Client: What chemical problem does this site on the Eubacterium DUF2442 domain-containing protein pose for a nanobody?

The target: MAKIRDVEAKYGYRLLIELDSGNVIYLNLADKVETVRFYDLKDVKLFDEVETDGYSIYWDYKRIVISLSEIFEITSIRHKEEMENKQNAI

The starting nanobody: QVQLQESGGGLVQAGGSLRLSCVASGRSVSNDIMVWFRQAPGKERKFVAAILGSDTEYAESVKGRFTISRDNAKNTVHLQMNSLKPEDTAVYYCHSYDERTGQEYWGKGTQVTVSS

This is the structural model for those sequences.
């Protein structure tokens, strides 16, 4: 079972998450901070204060929490944009 | 680039077992985040299990019953499903994600049907 060793905030609402194994996950929250659940994280001072308990990452005394299973889910599904090639039409 | 092909689905009675396989081609996926998702009729696609290297994570509803594993020599990921319940009935999708490029790939899915 995976366990979080450390989390570090990076530019652009990204997080570097190190697992006990030494494996690293980059979590990109740039789209998520536009949603109601995560909107307060647009404040970079708050975003930079991310913490972990080994099983989740959290902010603001656990008011905002992302579980390890969600971390894997979010990193596994990028935001889909419709790839419309209408600009290629003459 | 990466093509994913799932197999091992089928009809099984409740309490039974199935083993799903996802074979990747095009390049090695040994450094990708490999994920199984499932989608029941009329419902949203849901996370089941993930593997990154030797690190694994599971949805709460499948912990203790399902096991994700990988065989890097065969570029394959497996999902061992034990103690199956009718609620596990879904199309199971294999997914690969390359953190370095942001590229993701989906298989076409394999149907799992658990009869009561």

Consultant: It must cover a hydrophobic helix face around the target's Phe72 while satisfying polar groups, including the target's Ser21, Asn23, strand backbone and charged Arg78. All structures and outcomes here are computed, not measured. Numbering is sequential along each chain, and mutations are always the binder's.

Client: What comes of Thr56 to Met in CDR2 with Tyr97 to His in CDR3?

Consultant: The pair is predicted to be tolerated, without gain, so the start remains the current lead. Met56 keeps the backbone hydrogen bond to target Ala2. Tyr97 rests against target Thr75 and Ser76, whereas His97 bonds to Thr75's backbone. Contacts with target Ile25 and Arg78 are lost elsewhere.

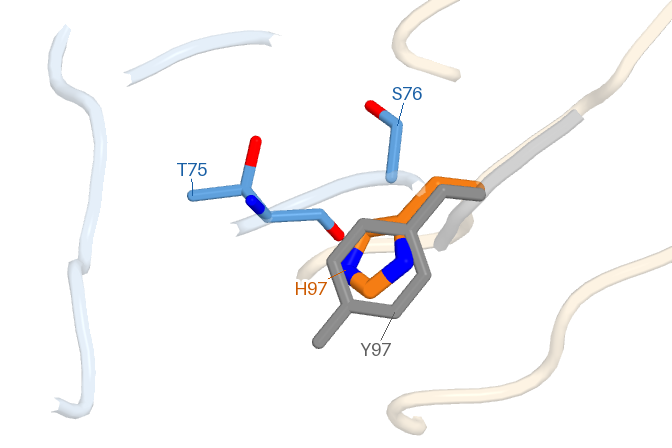
Tyr97 to His beside target Thr75 and Ser76, with the old side chain gray, the new orange and the target blue. In every panel, a dashed line is a polar contact in that particular model; the text goes by what most predictions agree on, which may be fewer bonds.

Client: And Glu57 to Val with Tyr97 to Leu?

Consultant: Predicted binding is stronger, making this the current lead. Val57, in CDR2, meets target Leu68, Ser69 and Phe72 as glutamate does, and may suit that greasy patch better than a charge. Leu97 keeps only target Thr75, and two polar links to target Arg78 disappear. Neither mutation can be credited alone.

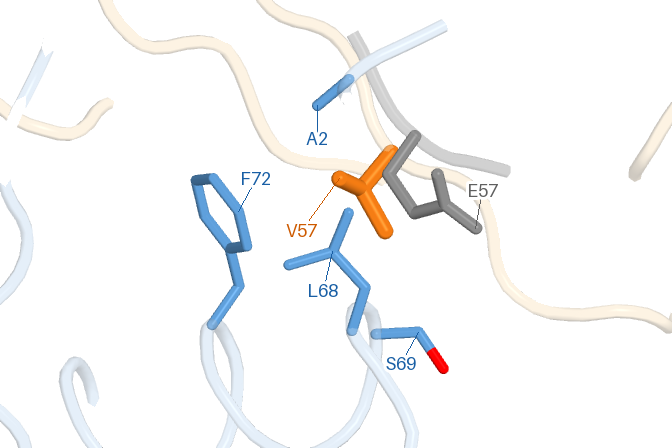
Glu57 to Val beside target Leu68, Ser69 and Phe72.

Client: What about Asp55 to Thr, in CDR2?

Consultant: It scores far below the current lead. Asp55 lies against target Ala2 and Leu19 and hydrogen-bonds to Ser21 and Asn23. Threonine probably cannot replace both bonds, and the variant has no reliable placement.

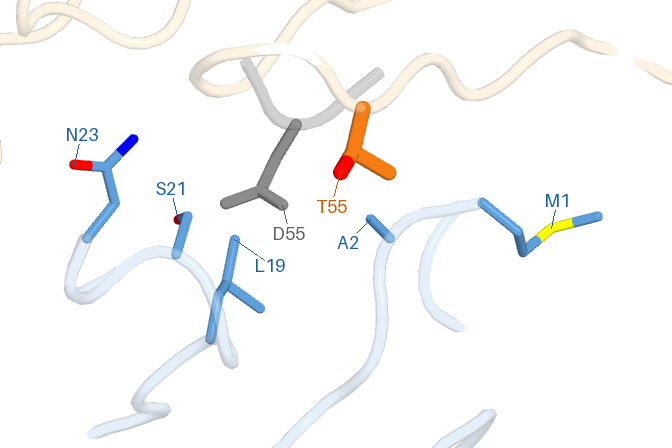
Asp55 to Thr near target Ser21 and Asn23.

Client: How does His95 to Leu with Leu97 to Asn fare?

Consultant: It is less likely to bind, by the model. Leucine cannot reproduce His95's hydrogen bond to the backbone of target Ser76, and Asn97 replaces a nonpolar contact with target Thr75. Either CDR3 change might matter, but the new pose is uncertain.

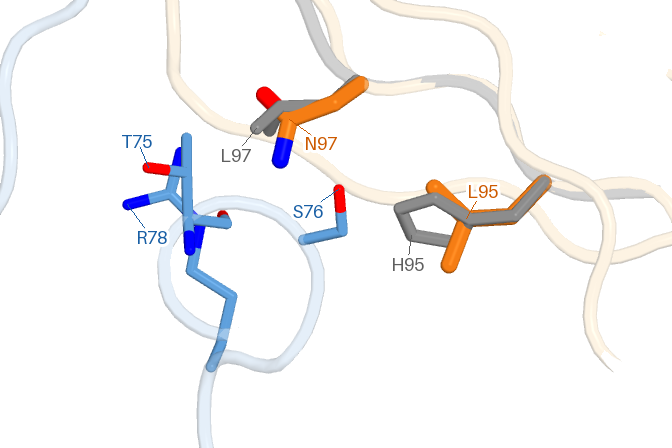
His95 to Leu and Leu97 to Asn, overlaid on the earlier pose near target Thr75 and Ser76.

Client: And Asp55 to Trp with Val57 to Ala?

Consultant: Predicted binding is much weaker, with no dependable pose. A bulky ring replaces the small hydrogen-bonding carboxylate, while alanine presumably covers less of target Leu68 and Phe72.

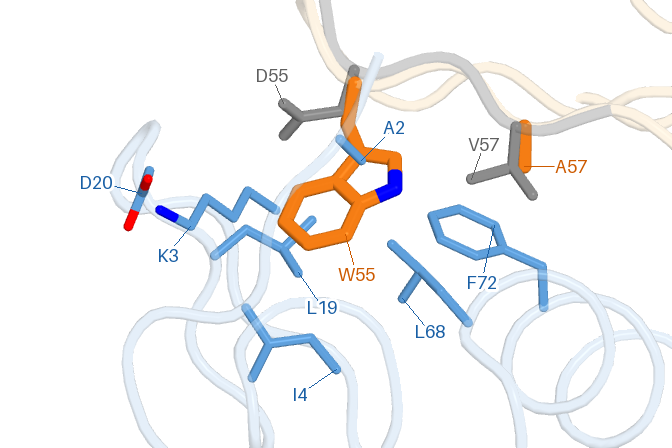
Asp55 to Trp and Val57 to Ala, overlaid on the earlier pose near target Leu19 and Phe72.

Client: What does Glu104 to Trp do in CDR3?

Consultant: It is predicted to be damaging. Glu104 only grazes target Ser76, while Trp104 contacts Thr75, Ser76 and His79. However, the nanobody shifts, losing the bonds from its Leu52 to target Asn23 and its Asp55 to target Ser21. The added contacts apparently do not repay that loss.

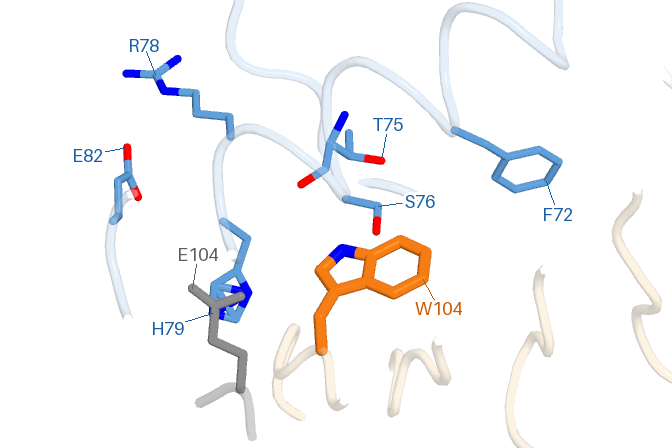
Glu104 to Trp among target Thr75, Ser76 and His79.

Client: And Leu97 to Asp?

Consultant: It scores about level with the current lead, which stays. Contact moves from target Thr75 to Ser76, and binder Glu99 leaves target Ile25. Position 97 seems not to require a hydrophobic side chain.

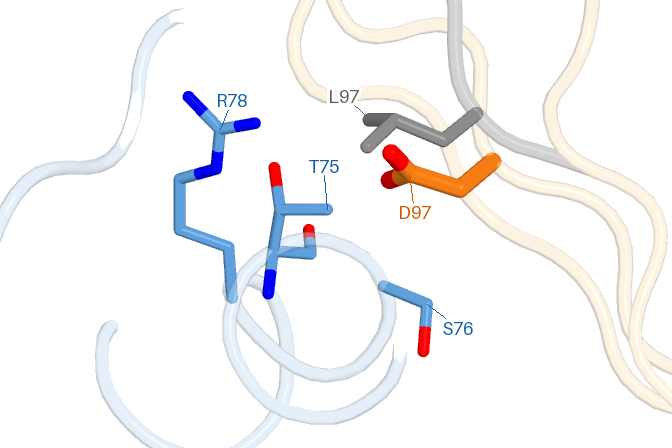
Leu97 to Asp beside target Thr75, Ser76 and Arg78.

Client: What about Asp55 to Glu with Val57 to Phe?

Consultant: By the model, this variant is far less likely to bind, and its pose is unresolved. Glutamate keeps the charge but may overreach target Ser21 and Asn23, or phenylalanine may crowd target Phe72.

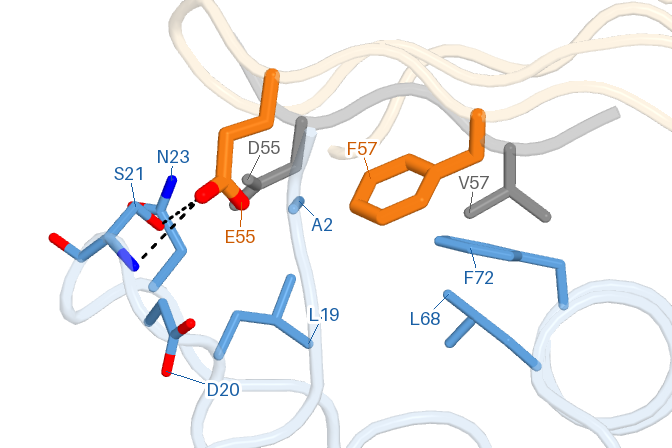
Asp55 to Glu and Val57 to Phe near target Ser21, Asn23 and Phe72.

Client: And Leu52 to Met with Asp55 to Tyr?

Consultant: The pair is predicted to be severely damaging. Both original CDR2 residues hold target Asn23, Leu52 through packing and a backbone hydrogen bond. The replacements may disrupt that shared grip, though no trustworthy pose shows how.

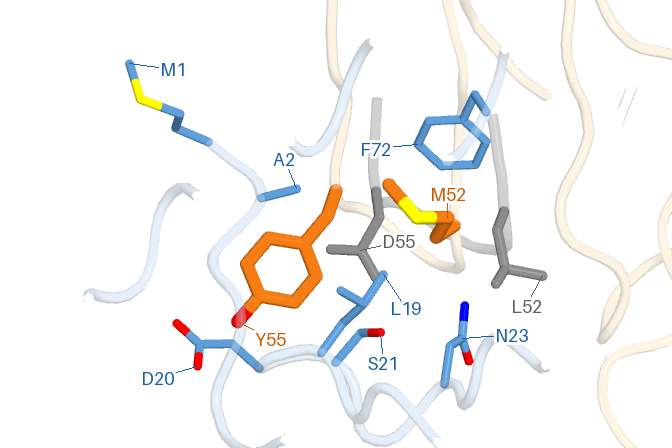
Leu52 to Met and Asp55 to Tyr near target Ser21 and Asn23.

Client: How does Val35 to Leu, in CDR1, fare?

Consultant: Predicted binding is far weaker. Val35 merely brushes target Ser76, and the variant cannot be placed reliably, so contacts do not explain this. There may be no room for a larger side chain.

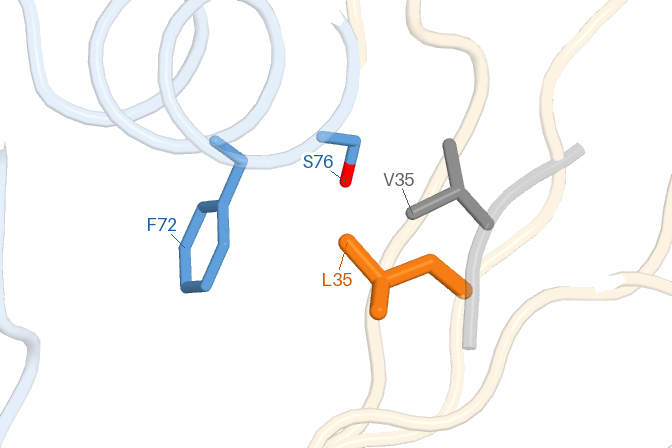
Val35 to Leu near target Phe72 and Ser76.

Client: What about Asp55 to Thr with Val57 to Asp?

Consultant: This scores far below the current lead, without a settled pose. Thr55 alone already does so, which hides any cost of putting a charge against target Leu68 and Phe72.

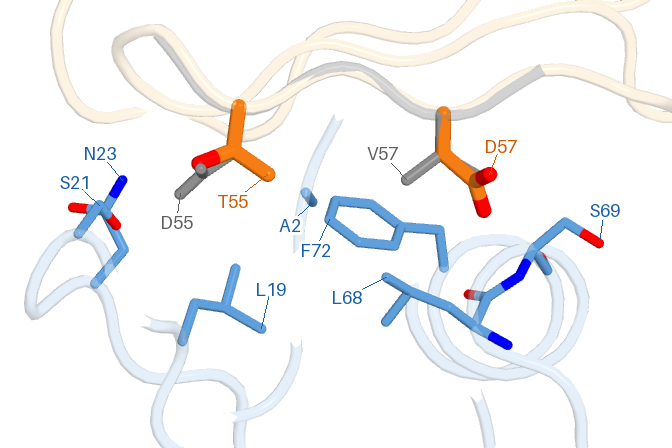
Asp55 to Thr and Val57 to Asp, overlaid on the earlier pose near target Asn23, Leu68 and Phe72.

Client: And Asp55 to Ile?

Consultant: The model makes binding much less likely and gives no clear pose. Isoleucine's side chain cannot hydrogen-bond to target Ser21 or Asn23, a plausible cause.

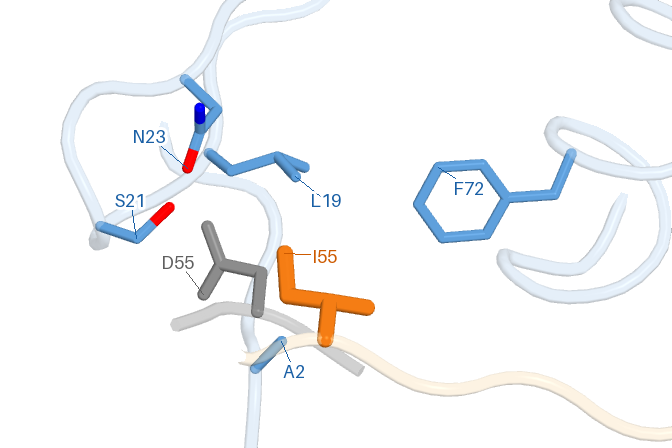
Asp55 to Ile near target Leu19, Ser21 and Asn23.

Client: What does Glu99 to Gln do in CDR3?

Consultant: It scores far above the current lead and replaces it. Glu99 touches target Ile25 and Tyr26 and bonds to Tyr26's backbone. Gln99 gives up Ile25 but bonds to the backbones of both Val24 and Tyr26. An amide donates as well as accepts hydrogen bonds, which probably suits this exposed strand.

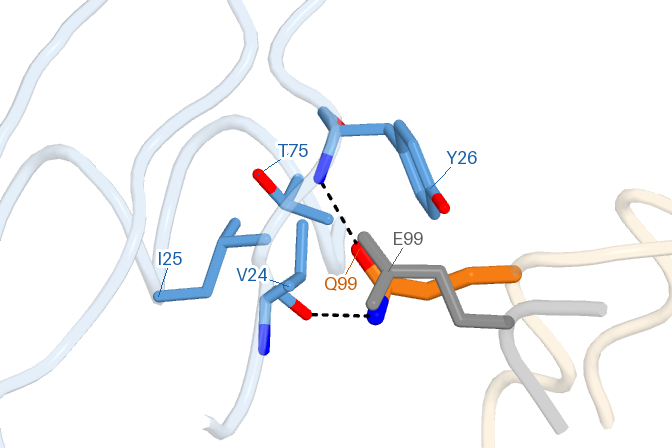
Glu99 to Gln beside target Val24, Ile25 and Tyr26.

Client: And Gly53 to Leu with Leu97 to Tyr?

Consultant: Predicted binding is weaker. Leu53, in CDR2, presses on target Asn23, which glycine hardly reaches, and Tyr97 adds target Ser76 and Arg78 to the Thr75 contact. These gains do not explain the decline; losing glycine's backbone freedom might.

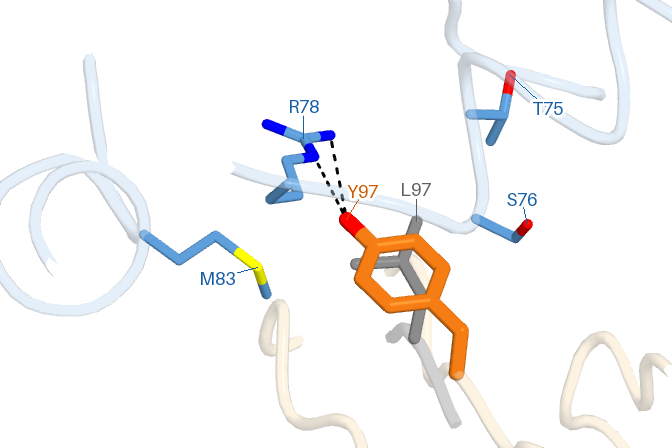
Leu97 to Tyr beside target Thr75, Ser76 and Arg78.

Client: What about Asp55 to Leu?

Consultant: It is predicted to be very damaging, leaving the pose in doubt. Leucine resembles aspartate in shape, suggesting that the polar bonds to target Ser21 and Asn23 matter more than filling the space.

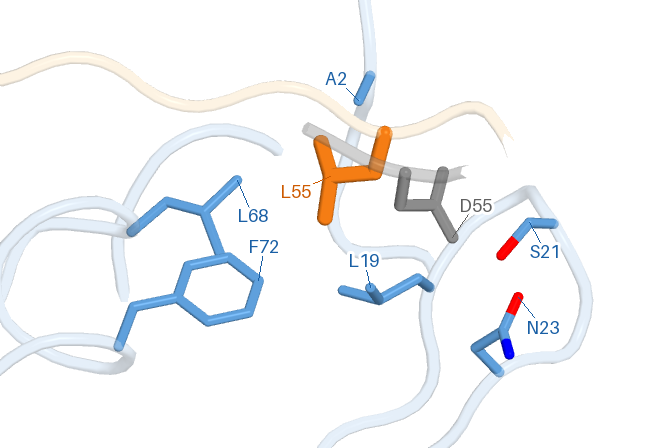
Asp55 to Leu near target Leu19, Ser21 and Asn23.

Client: How does Thr56 to Ala with Tyr105 to Arg fare?

Consultant: This variant is more likely to bind, by the model, and becomes the current lead. Thr56's backbone bond to target Ala2 fades to a faint touch, and neither residue at CDR3 position 105 contacts the target consistently. The contacts reveal neither why the pair helps nor which mutation matters.

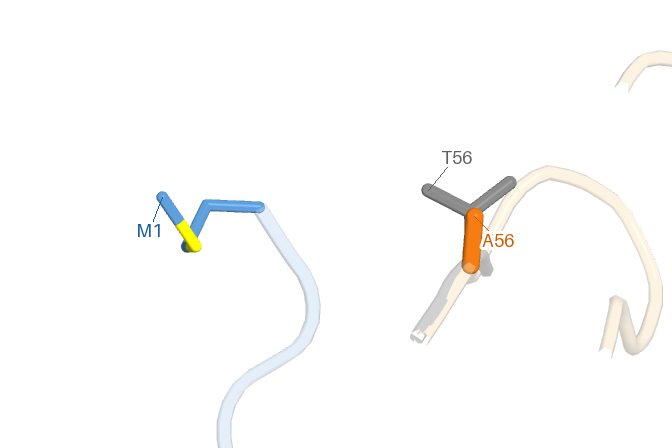
Thr56 to Ala near target Met1.

Client: And Gly102 to Glu, in CDR3?

Consultant: It is predicted to be advantageous and is carried forward. Gly102 has no stable target contact, whereas Glu102 forms a salt bridge with target Arg78, the likely source of the gain. Binder His95 also picks up target Ile77, and binder Leu97 reaches target Ser76 and Arg78.

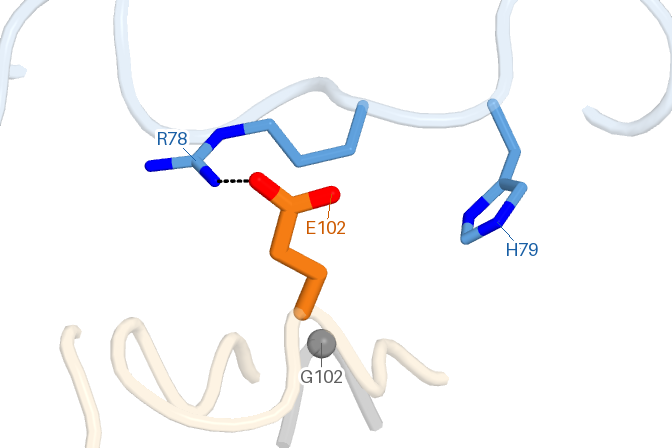
Gly102 to Glu beside target Arg78 and His79.

Client: Which design comes out best overall?

Consultant: The one carrying Thr56 to Ala, Glu57 to Val, Tyr97 to Leu, Glu99 to Gln, Gly102 to Glu and Tyr105 to Arg. It scores far above the start, with a confidently predicted interface.

Its sequence: QVQLQESGGGLVQAGGSLRLSCVASGRSVSNDIMVWFRQAPGKERKFVAAILGSDAVYAESVKGRFTISRDNAKNTVHLQMNSLKPEDTAVYYCHSLDQRTEQERWGKGTQVTVSS

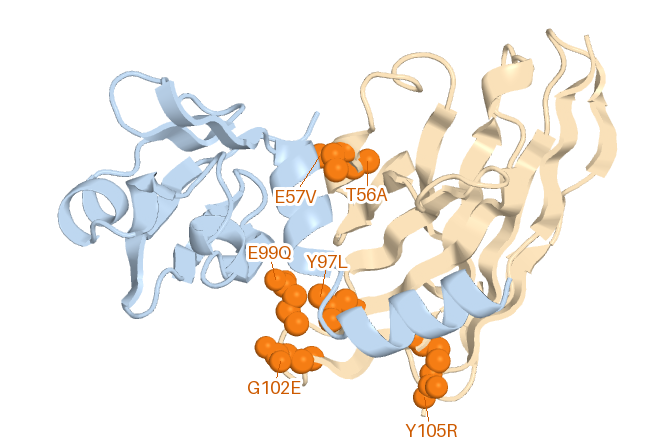
The final complex, with the target pale blue, the binder pale orange and the changed side chains as orange spheres.

Client: So what does this target want from a binder?

Consultant: The predictions favor a nonpolar core with well-matched polar edges. The binder's Ile33, Phe47, Ala50, Leu52 and Val57 cover target Phe72, while its Phe37 and Trp106 meet target Ile77. Binder His95 and Glu104 hydrogen-bond to the target's backbone between Ser76 and His79.

They also favor aspartate at 55 for target Ser21 and Asn23, an amide at 99 for the strand backbone, and an acid at 102 for target Arg78. Position 97 is more forgiving. They argue against replacing Asp55, enlarging Val35 to leucine, or adding bulk such as Trp104 that gains contacts while displacing CDR2's hydrogen bonds.